Engineer: Which surface does this nanobody cover on its target, a DUF4115 domain-containing protein from Sphingobacteriaceae?

Target: MPGFVYLPGEKTQMGLPLRITYNDTDLVYQVNTSPINKTTSELEILLNGETITLQKDERSVWIQQGNGPLIDPELAQALGRSVSLRFRM

Starting nanobody: EVQLVESGGGLVQAGGSLRLSCAASGFTFSESAMGWYRQAPGKQRVVVASISSSGRAGYANSVKGRFTISRDNAKNTVYLQMNSLKPEDTAVYYCARLTSILGKIINSWGQGTQVTVSS

Co-folded model of the target and the binder:
């Protein structure tokens, strides 16, 4: 975990840096979506300064939508799964 | 050195079909994720479809069920089969290469091919 400090009064889910290892590279990302619960089907993720929108489809696969930079579909799924595990979705 | 050349665009009536091709060179194609963007006049470029090196595909909601992305690693080519075309699909379509590392590697895309769907 990077050494980010939780600020008093902040939403702990929002802005908390998270890490994923993808293709032997550690990536740091933040989830801008709040609240996150069992019904959440859309995530806004900040990755390397870029905002990426992921939407869970009817088969529970996370798929990129919108106008962010194109990412690998495997990374999109890995990010969605990482968030799902972290937040017990 | 990376080259991506889109082709197959044109004018088609609503309900019609087109198949776009993207010939790639200058990188190890079989190890790269690929995709298609589109940009309509006056709008931002948006993701249309993507395909991993293993063939896993993702689609924008607006094209799901109508468009199919595929790849032929022997020909270093990505395809976009576009069926049931609508006027709102009118845009310049760009083929894109994506590496597995965002923010450290500049994504490459081609010059684009115009698709115009008349009503």
């Amino acid at each position: 975990m990077p050494g980010f400090v939780y600020l008093p009064g902040e939403k702990t889910q929002m802005g908390l840096p998270l890490r994923i290892t993808y293709n032997d590279t550690d990536l740091v990302y933040q989830v801008n979506t709040s609240p996150i619960n069992k019904t959440t089907s859309e995530l806004e993720i900040l990755l390397n300064g870029e905002t990426i929108t992921l939407q869970k489809d009817e088969r529970s696969v996370w798929i990129q939508q919108g106008n962010g930079p194109l990412i690998d579909p495997e990374l999109a799924q890995a990010l969605g799964r990482s968030v799902s595990l972290r937040f017990r979705m | 050195e990376v080259q991506l050349v889109e082709s197959g665009g044109g004018l088609v009536q609503a309900g019609g079909s087109l198949r776009l091709s993207c010939a790639a060179s200058g990188f190890t194609f079989s190890e790269s994720a690929m995709g298609w963007y589109r940009q309509a006049p006056g709008k931002q470029r948006v993701v249309v479809a993507s395909i991993s090196s293993s063939g896993r595909a993702g689609y924008a909601n607006s094209v799901k069920g109508r468009f199919t992305i595929s790849r032929d690693n022997a020909k270093n080519t990505v395809y976009l089969q576009m069926n049931s075309l609508k006027p709102e699909d009118t845009a310049v379509y760009y083929c894109a290469r994506l590496t597995s590392i965002l923010g450290k590697i500049i994504n490459s895309w081609g010059q684009g091919t115009q698709v115009t769907v008349s009503s």

Analyst: Mainly the target's loop from Q65 to D72 and the helix beginning at P73 and E74. The binder's framework lies along the loop, and CDR2 meets the helix. Numbering is sequential along each chain, with no antibody scheme. All structures and outcomes here are computed rather than measured.

Engineer: With the start as our baseline, how does a binder carrying S52R and S100M rank?

Analyst: Far below it in predicted binding. In CDR2, S52 rests against the target's E74, while S100 in CDR3 has no stable contact. The variant cannot be placed reliably. Arginine may crowd the helix, but the two replacements are not separated.

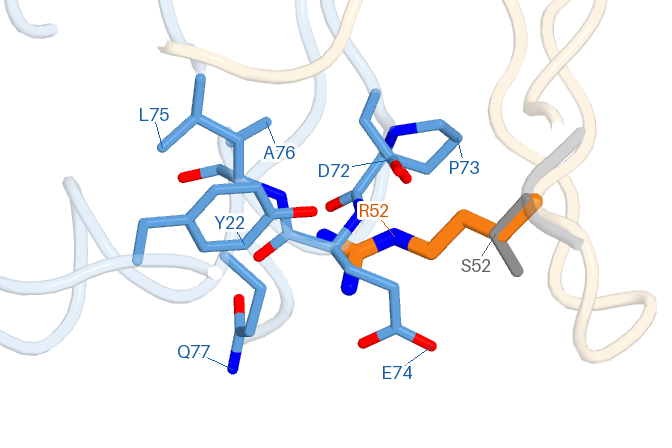
S52R is overlaid on the earlier pose, with the old side chain gray, the new one orange, and target residues including D72, P73 and E74 blue. Throughout, dashed lines are the polar contacts of just the one model drawn; the description keeps to bonds found in a majority of the models.

Engineer: Do A33N and S50N hurt binding?

Analyst: Yes, predicted binding suffers badly. A33 in CDR1 sits against the target's D72, and S50 in CDR2 against its P73. No convincing complex emerges, perhaps because one site or both lack room for asparagine.

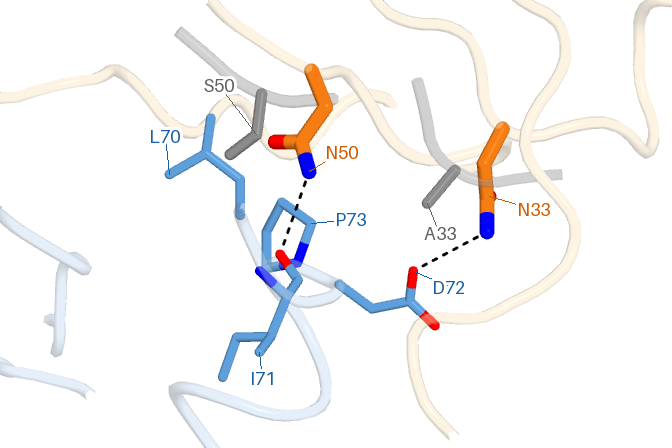
A33N and S50N are shown with target residues L70 to P73.

Engineer: Does L102S improve affinity?

Analyst: Yes, predicted affinity improves, making this the baseline. The CDR3 leucine grazes the target's N48, whereas serine grazes its T25. The binder's K64 also loses a salt bridge to the target's D57. These contacts don't explain the gain.

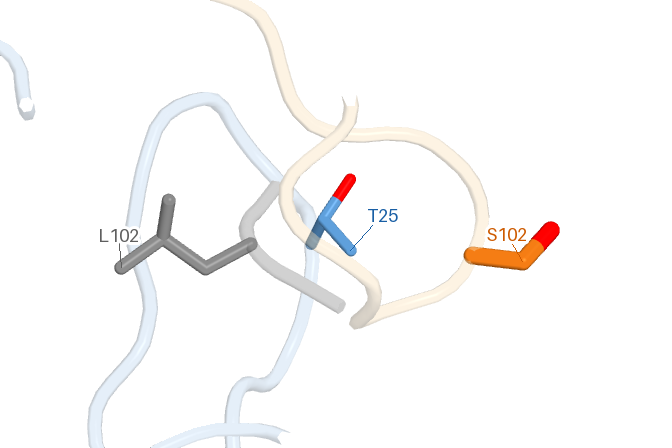
L102S appears near the target's T25, with the old binder overlaid on the new pose.

Engineer: In what direction, if any, do R56V and K104S move binding?

Analyst: Sharply downward, in the prediction. R56 in CDR2 lies against the target's P73 and E74, and K104 in CDR3 brushes its N48. The variant has no dependable pose. Losing positive charge beside the acidic E74 is a plausible cause, though this step doesn't isolate it.

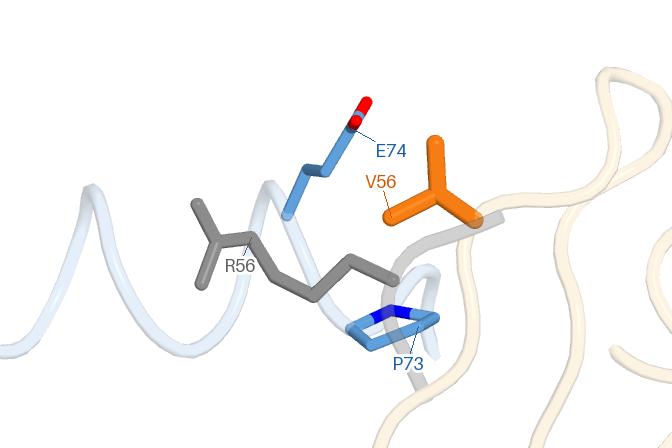
R56V is shown beside the target's P73 and E74.

Engineer: How do A33K and S100L change affinity?

Analyst: They are predicted to lower it greatly. Lysine might seem a good partner for the target's D72, but it is far longer than the alanine resting there. S100 has no firm contact to lose. With the variant's placement uncertain, crowding is only a guess.

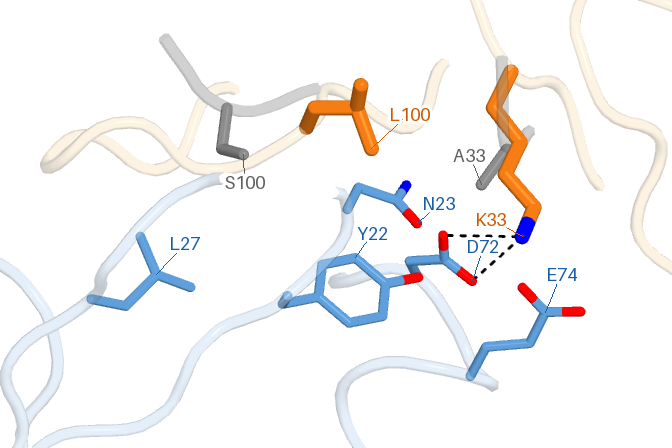
A33K and S100L appear with target residues including Y22, L27 and D72.

Engineer: Is the variant with A33G and G35A worse than the baseline?

Analyst: Yes, far worse in modelled binding. These CDR1 replacements remove a methyl group beside the target's D72 and add one where glycine skims its L70. Either could spoil a close fit, and no trustworthy structure shows which.

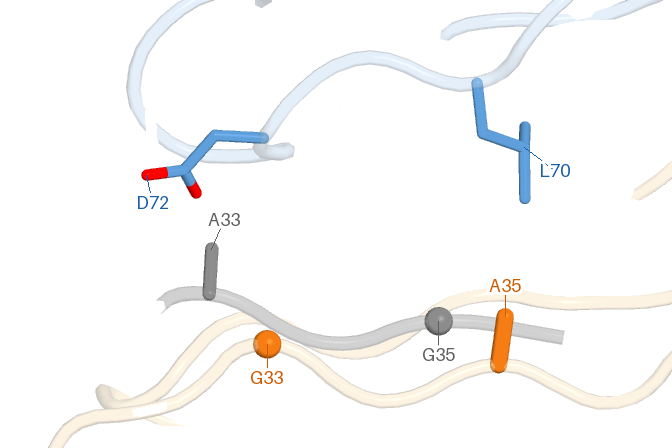
A33G and G35A are shown with the target's L70 and D72.

Engineer: Where do S50F and I51N rank?

Analyst: Far below the baseline in predicted binding. S50 contacts the target's P73, which I51 only just reaches. The variant finds no clear pose. Phenylalanine may be too bulky, or the polar asparagine may unsettle the packing beneath CDR2.

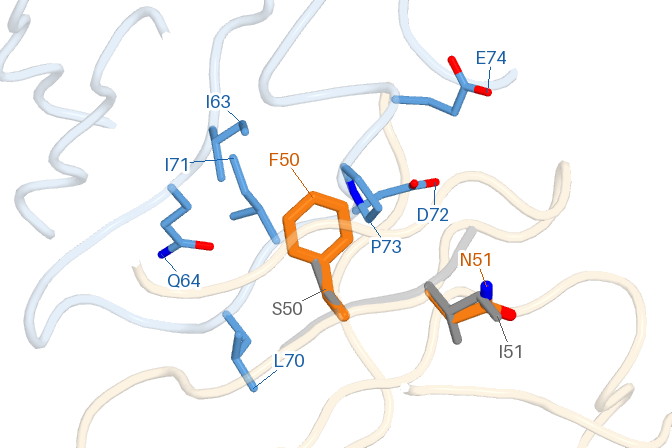
S50F and I51N are overlaid on the earlier pose near target residues including I63, L70 and P73.

Engineer: Before I order G103R, does it hurt binding?

Analyst: Yes, it is expected to hurt severely. The backbone of G103 in CDR3 hydrogen-bonds to the target's N48, and with arginine the binder cannot be positioned convincingly. Glycine may allow a bend or close approach that arginine prevents.

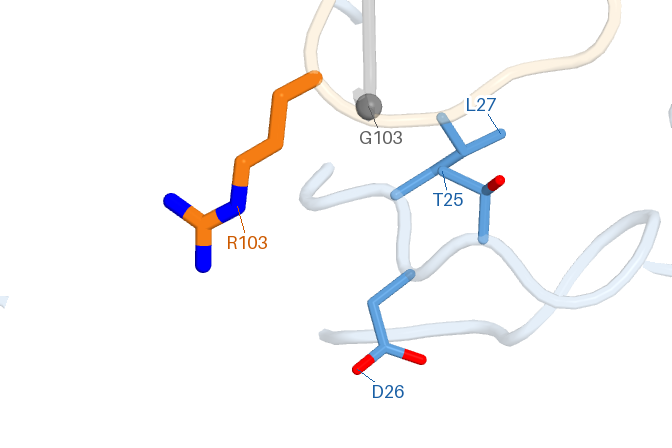
G103R is overlaid on the earlier pose beside the target's T25, D26 and L27.

Engineer: Does Y59R improve affinity?

Analyst: No, predicted affinity is about steady, so Y59 stays. Its backbone in CDR2 hydrogen-bonds to the target's Q65, while arginine makes only glancing contact with Q65 and I63. Neither that bond nor the ring appears essential.

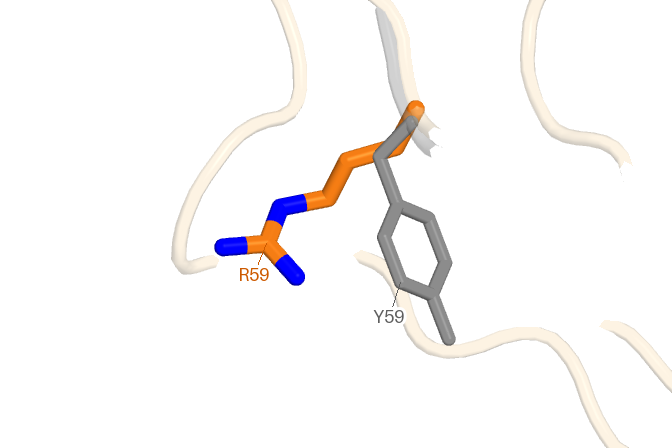
Y59R is shown with no target residue close enough to draw.

Engineer: Which way, if any, does S52F move binding?

Analyst: Steeply downward, as modelled. Serine fits against the target's E74, whereas phenylalanine leaves no credible arrangement. This single replacement, consistent with the earlier arginine, suggests little room beside the helix.

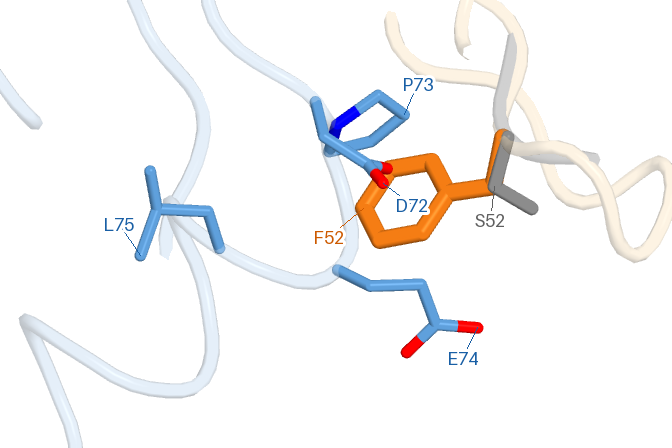
S52F is overlaid on the earlier pose near target residues D72 to L75.

Engineer: How do G35Y and G103W change affinity?

Analyst: Predicted affinity falls a long way. Large rings replace glycines near the target's L70 and N48, and the pose becomes unreliable. Given G103R, tryptophan could be enough, so the effect of tyrosine remains unknown.

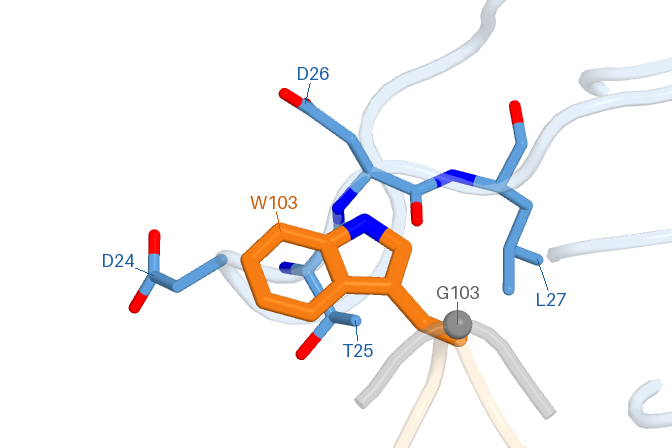
G103W is overlaid on the earlier pose near target residues D24 to L27.

Engineer: Is K104Q worse than the baseline?

Analyst: No, their predicted binding is comparable, and K104 stays. Both side chains lightly touch the target's N48, so the charge seems dispensable. The binder's Y37 gains a hydrogen bond to the target's G68 backbone, without evident benefit.

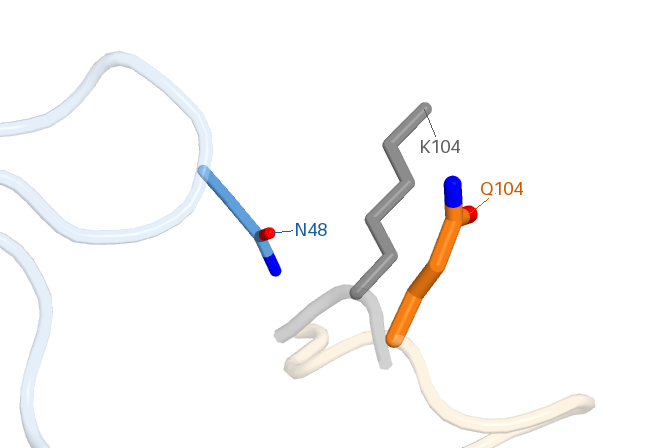
K104Q is shown beside the target's N48.

Engineer: How do A57T and S102R rank?

Analyst: Above the baseline in predicted binding, so both carry forward. In CDR2, threonine just reaches the target's P73, where alanine has no lasting contact. Arginine gives up serine's slight touch on the target's T25 and finds no regular partner. Such small changes don't reveal which replacement helps.

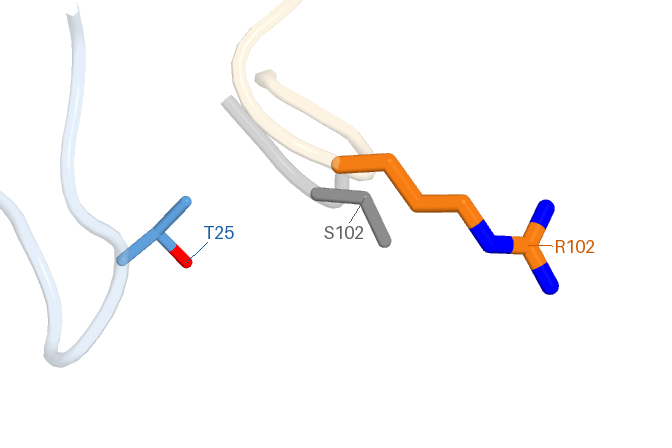
S102R is shown with the target's T25.

Engineer: Does S50T hurt binding?

Analyst: No, it is predicted to be essentially neutral, and S50 stays. Threonine keeps the contact with the target's P73 and adds L70. However, the binder's Y37 loses its hydrogen bond to the L70 backbone, and its Q44 and V46 stop packing against the target's N67. Gains and losses may cancel.

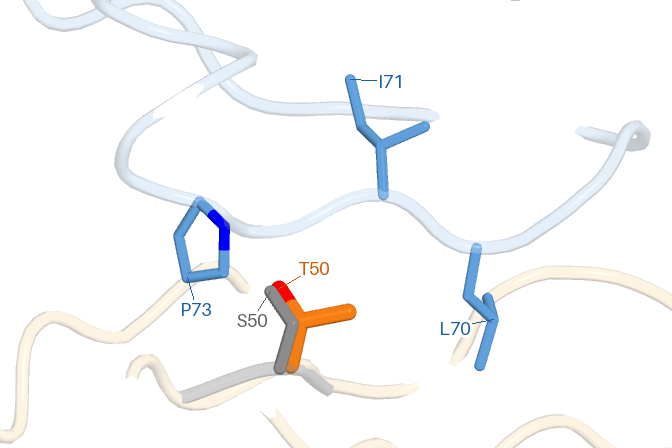
S50T appears with the target's L70, I71 and P73.

Engineer: Do T57Y and N107V improve affinity?

Analyst: No, computed affinity drops heavily. N107 in CDR3 hydrogen-bonds to the target's L70 backbone, which valine's side chain cannot do. Tyrosine also adds bulk where T57 skims the target's P73. Either could explain why no reliable complex results.

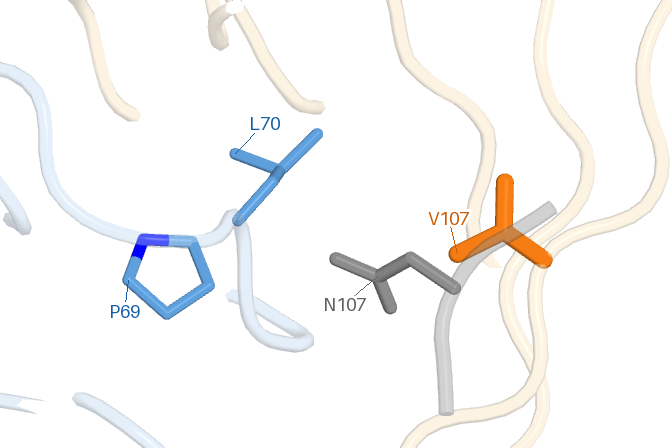
N107V is shown beside the target's P69 and L70.

Engineer: In what direction, if any, do I51L and G58A move binding?

Analyst: Predicted binding stays roughly put, so neither CDR2 replacement is kept. Leucine grazes the target's P73 as isoleucine does, and alanine meets its I63 more firmly than glycine. The binder's K64 regains its salt bridge to the target's D57, while the binder's V46 loses packing against the target's N67.

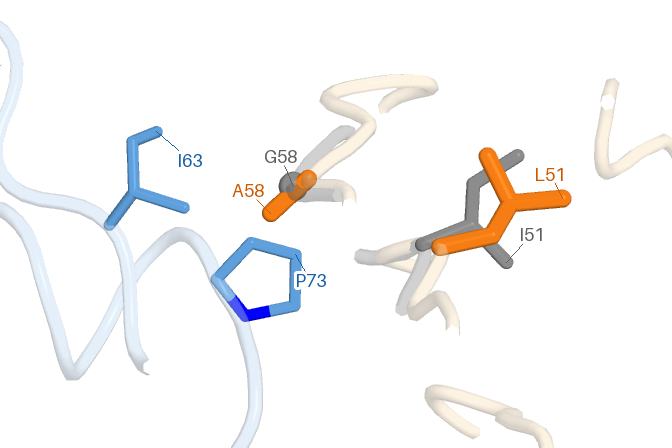
I51L and G58A appear with the target's I63 and P73.

Engineer: How do L98A and S100I change affinity?

Analyst: They are predicted to raise it, and both are kept. In CDR3, alanine retains leucine's contacts with the target's L70 and I71. S100 in this baseline only brushes the target's Y22 and T25, whereas isoleucine settles against Y22. The binder's I105 gains packing against the target's P69 and I71, although its V47 loses packing against the target's Q64 and Q65. A smaller residue at 98 may let CDR3 seat its nonpolar side chains better, but the credit belongs to the pair.

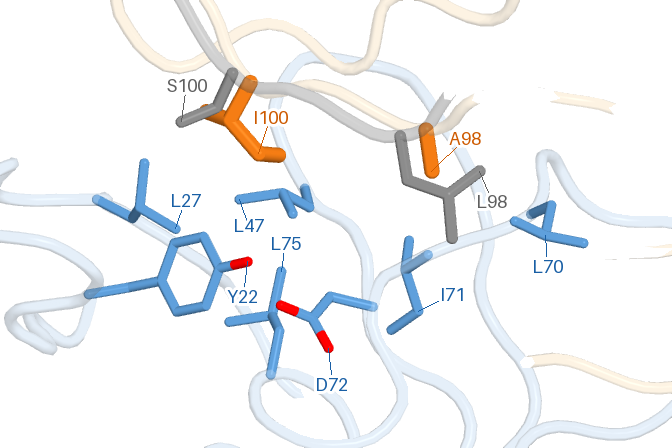
L98A and S100I are shown with target residues including Y22, L70 and I71.

Engineer: Which design is best overall?

Analyst: The one carrying A57T, L98A, S100I and L102R, the last by way of serine. Its predicted binding is far better than the start's, and its interface is modelled with confidence.

Final nanobody: EVQLVESGGGLVQAGGSLRLSCAASGFTFSESAMGWYRQAPGKQRVVVASISSSGRTGYANSVKGRFTISRDNAKNTVYLQMNSLKPEDTAVYYCARATIIRGKIINSWGQGTQVTVSS

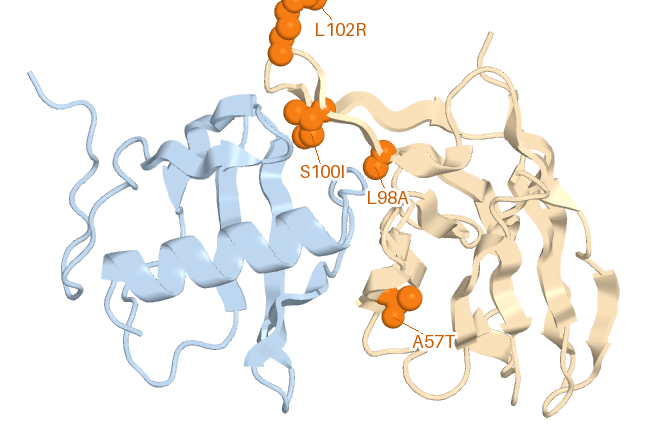
The whole final complex shows the target in pale blue, the binder in pale orange, and side chains differing from the start as orange spheres.

Engineer: What does this target want from a binder?

Analyst: The predictions favor hydrogen bonds and close packing along its loop. The binder's Y37 and N107 bond to the target's L70 backbone, Q44 to its N67, N61 to its Q55 and Q65, and the V47 backbone to its G66. At the helix, the target's E74 takes a hydrogen bond from the binder's S54 and a salt bridge from R56. These roles come from the modelled structure, without single replacements to test them.

Near that helix, the predictions favor small binder residues: serine at 52, serine or threonine at 50, and probably alanine at 33. In CDR3 they favor glycine at 103 and the A98 and I100 pair, with I100 against the target's Y22 and I105 against its L47, I52, P69 and I71. Binder positions 59 and 104 tolerate the replacements tried singly.

The clearest thing to avoid is bulk at binder positions 52 and 103. Paired steps also caution against changing A33 or G35, putting a large residue at 50, or removing R56 or N107.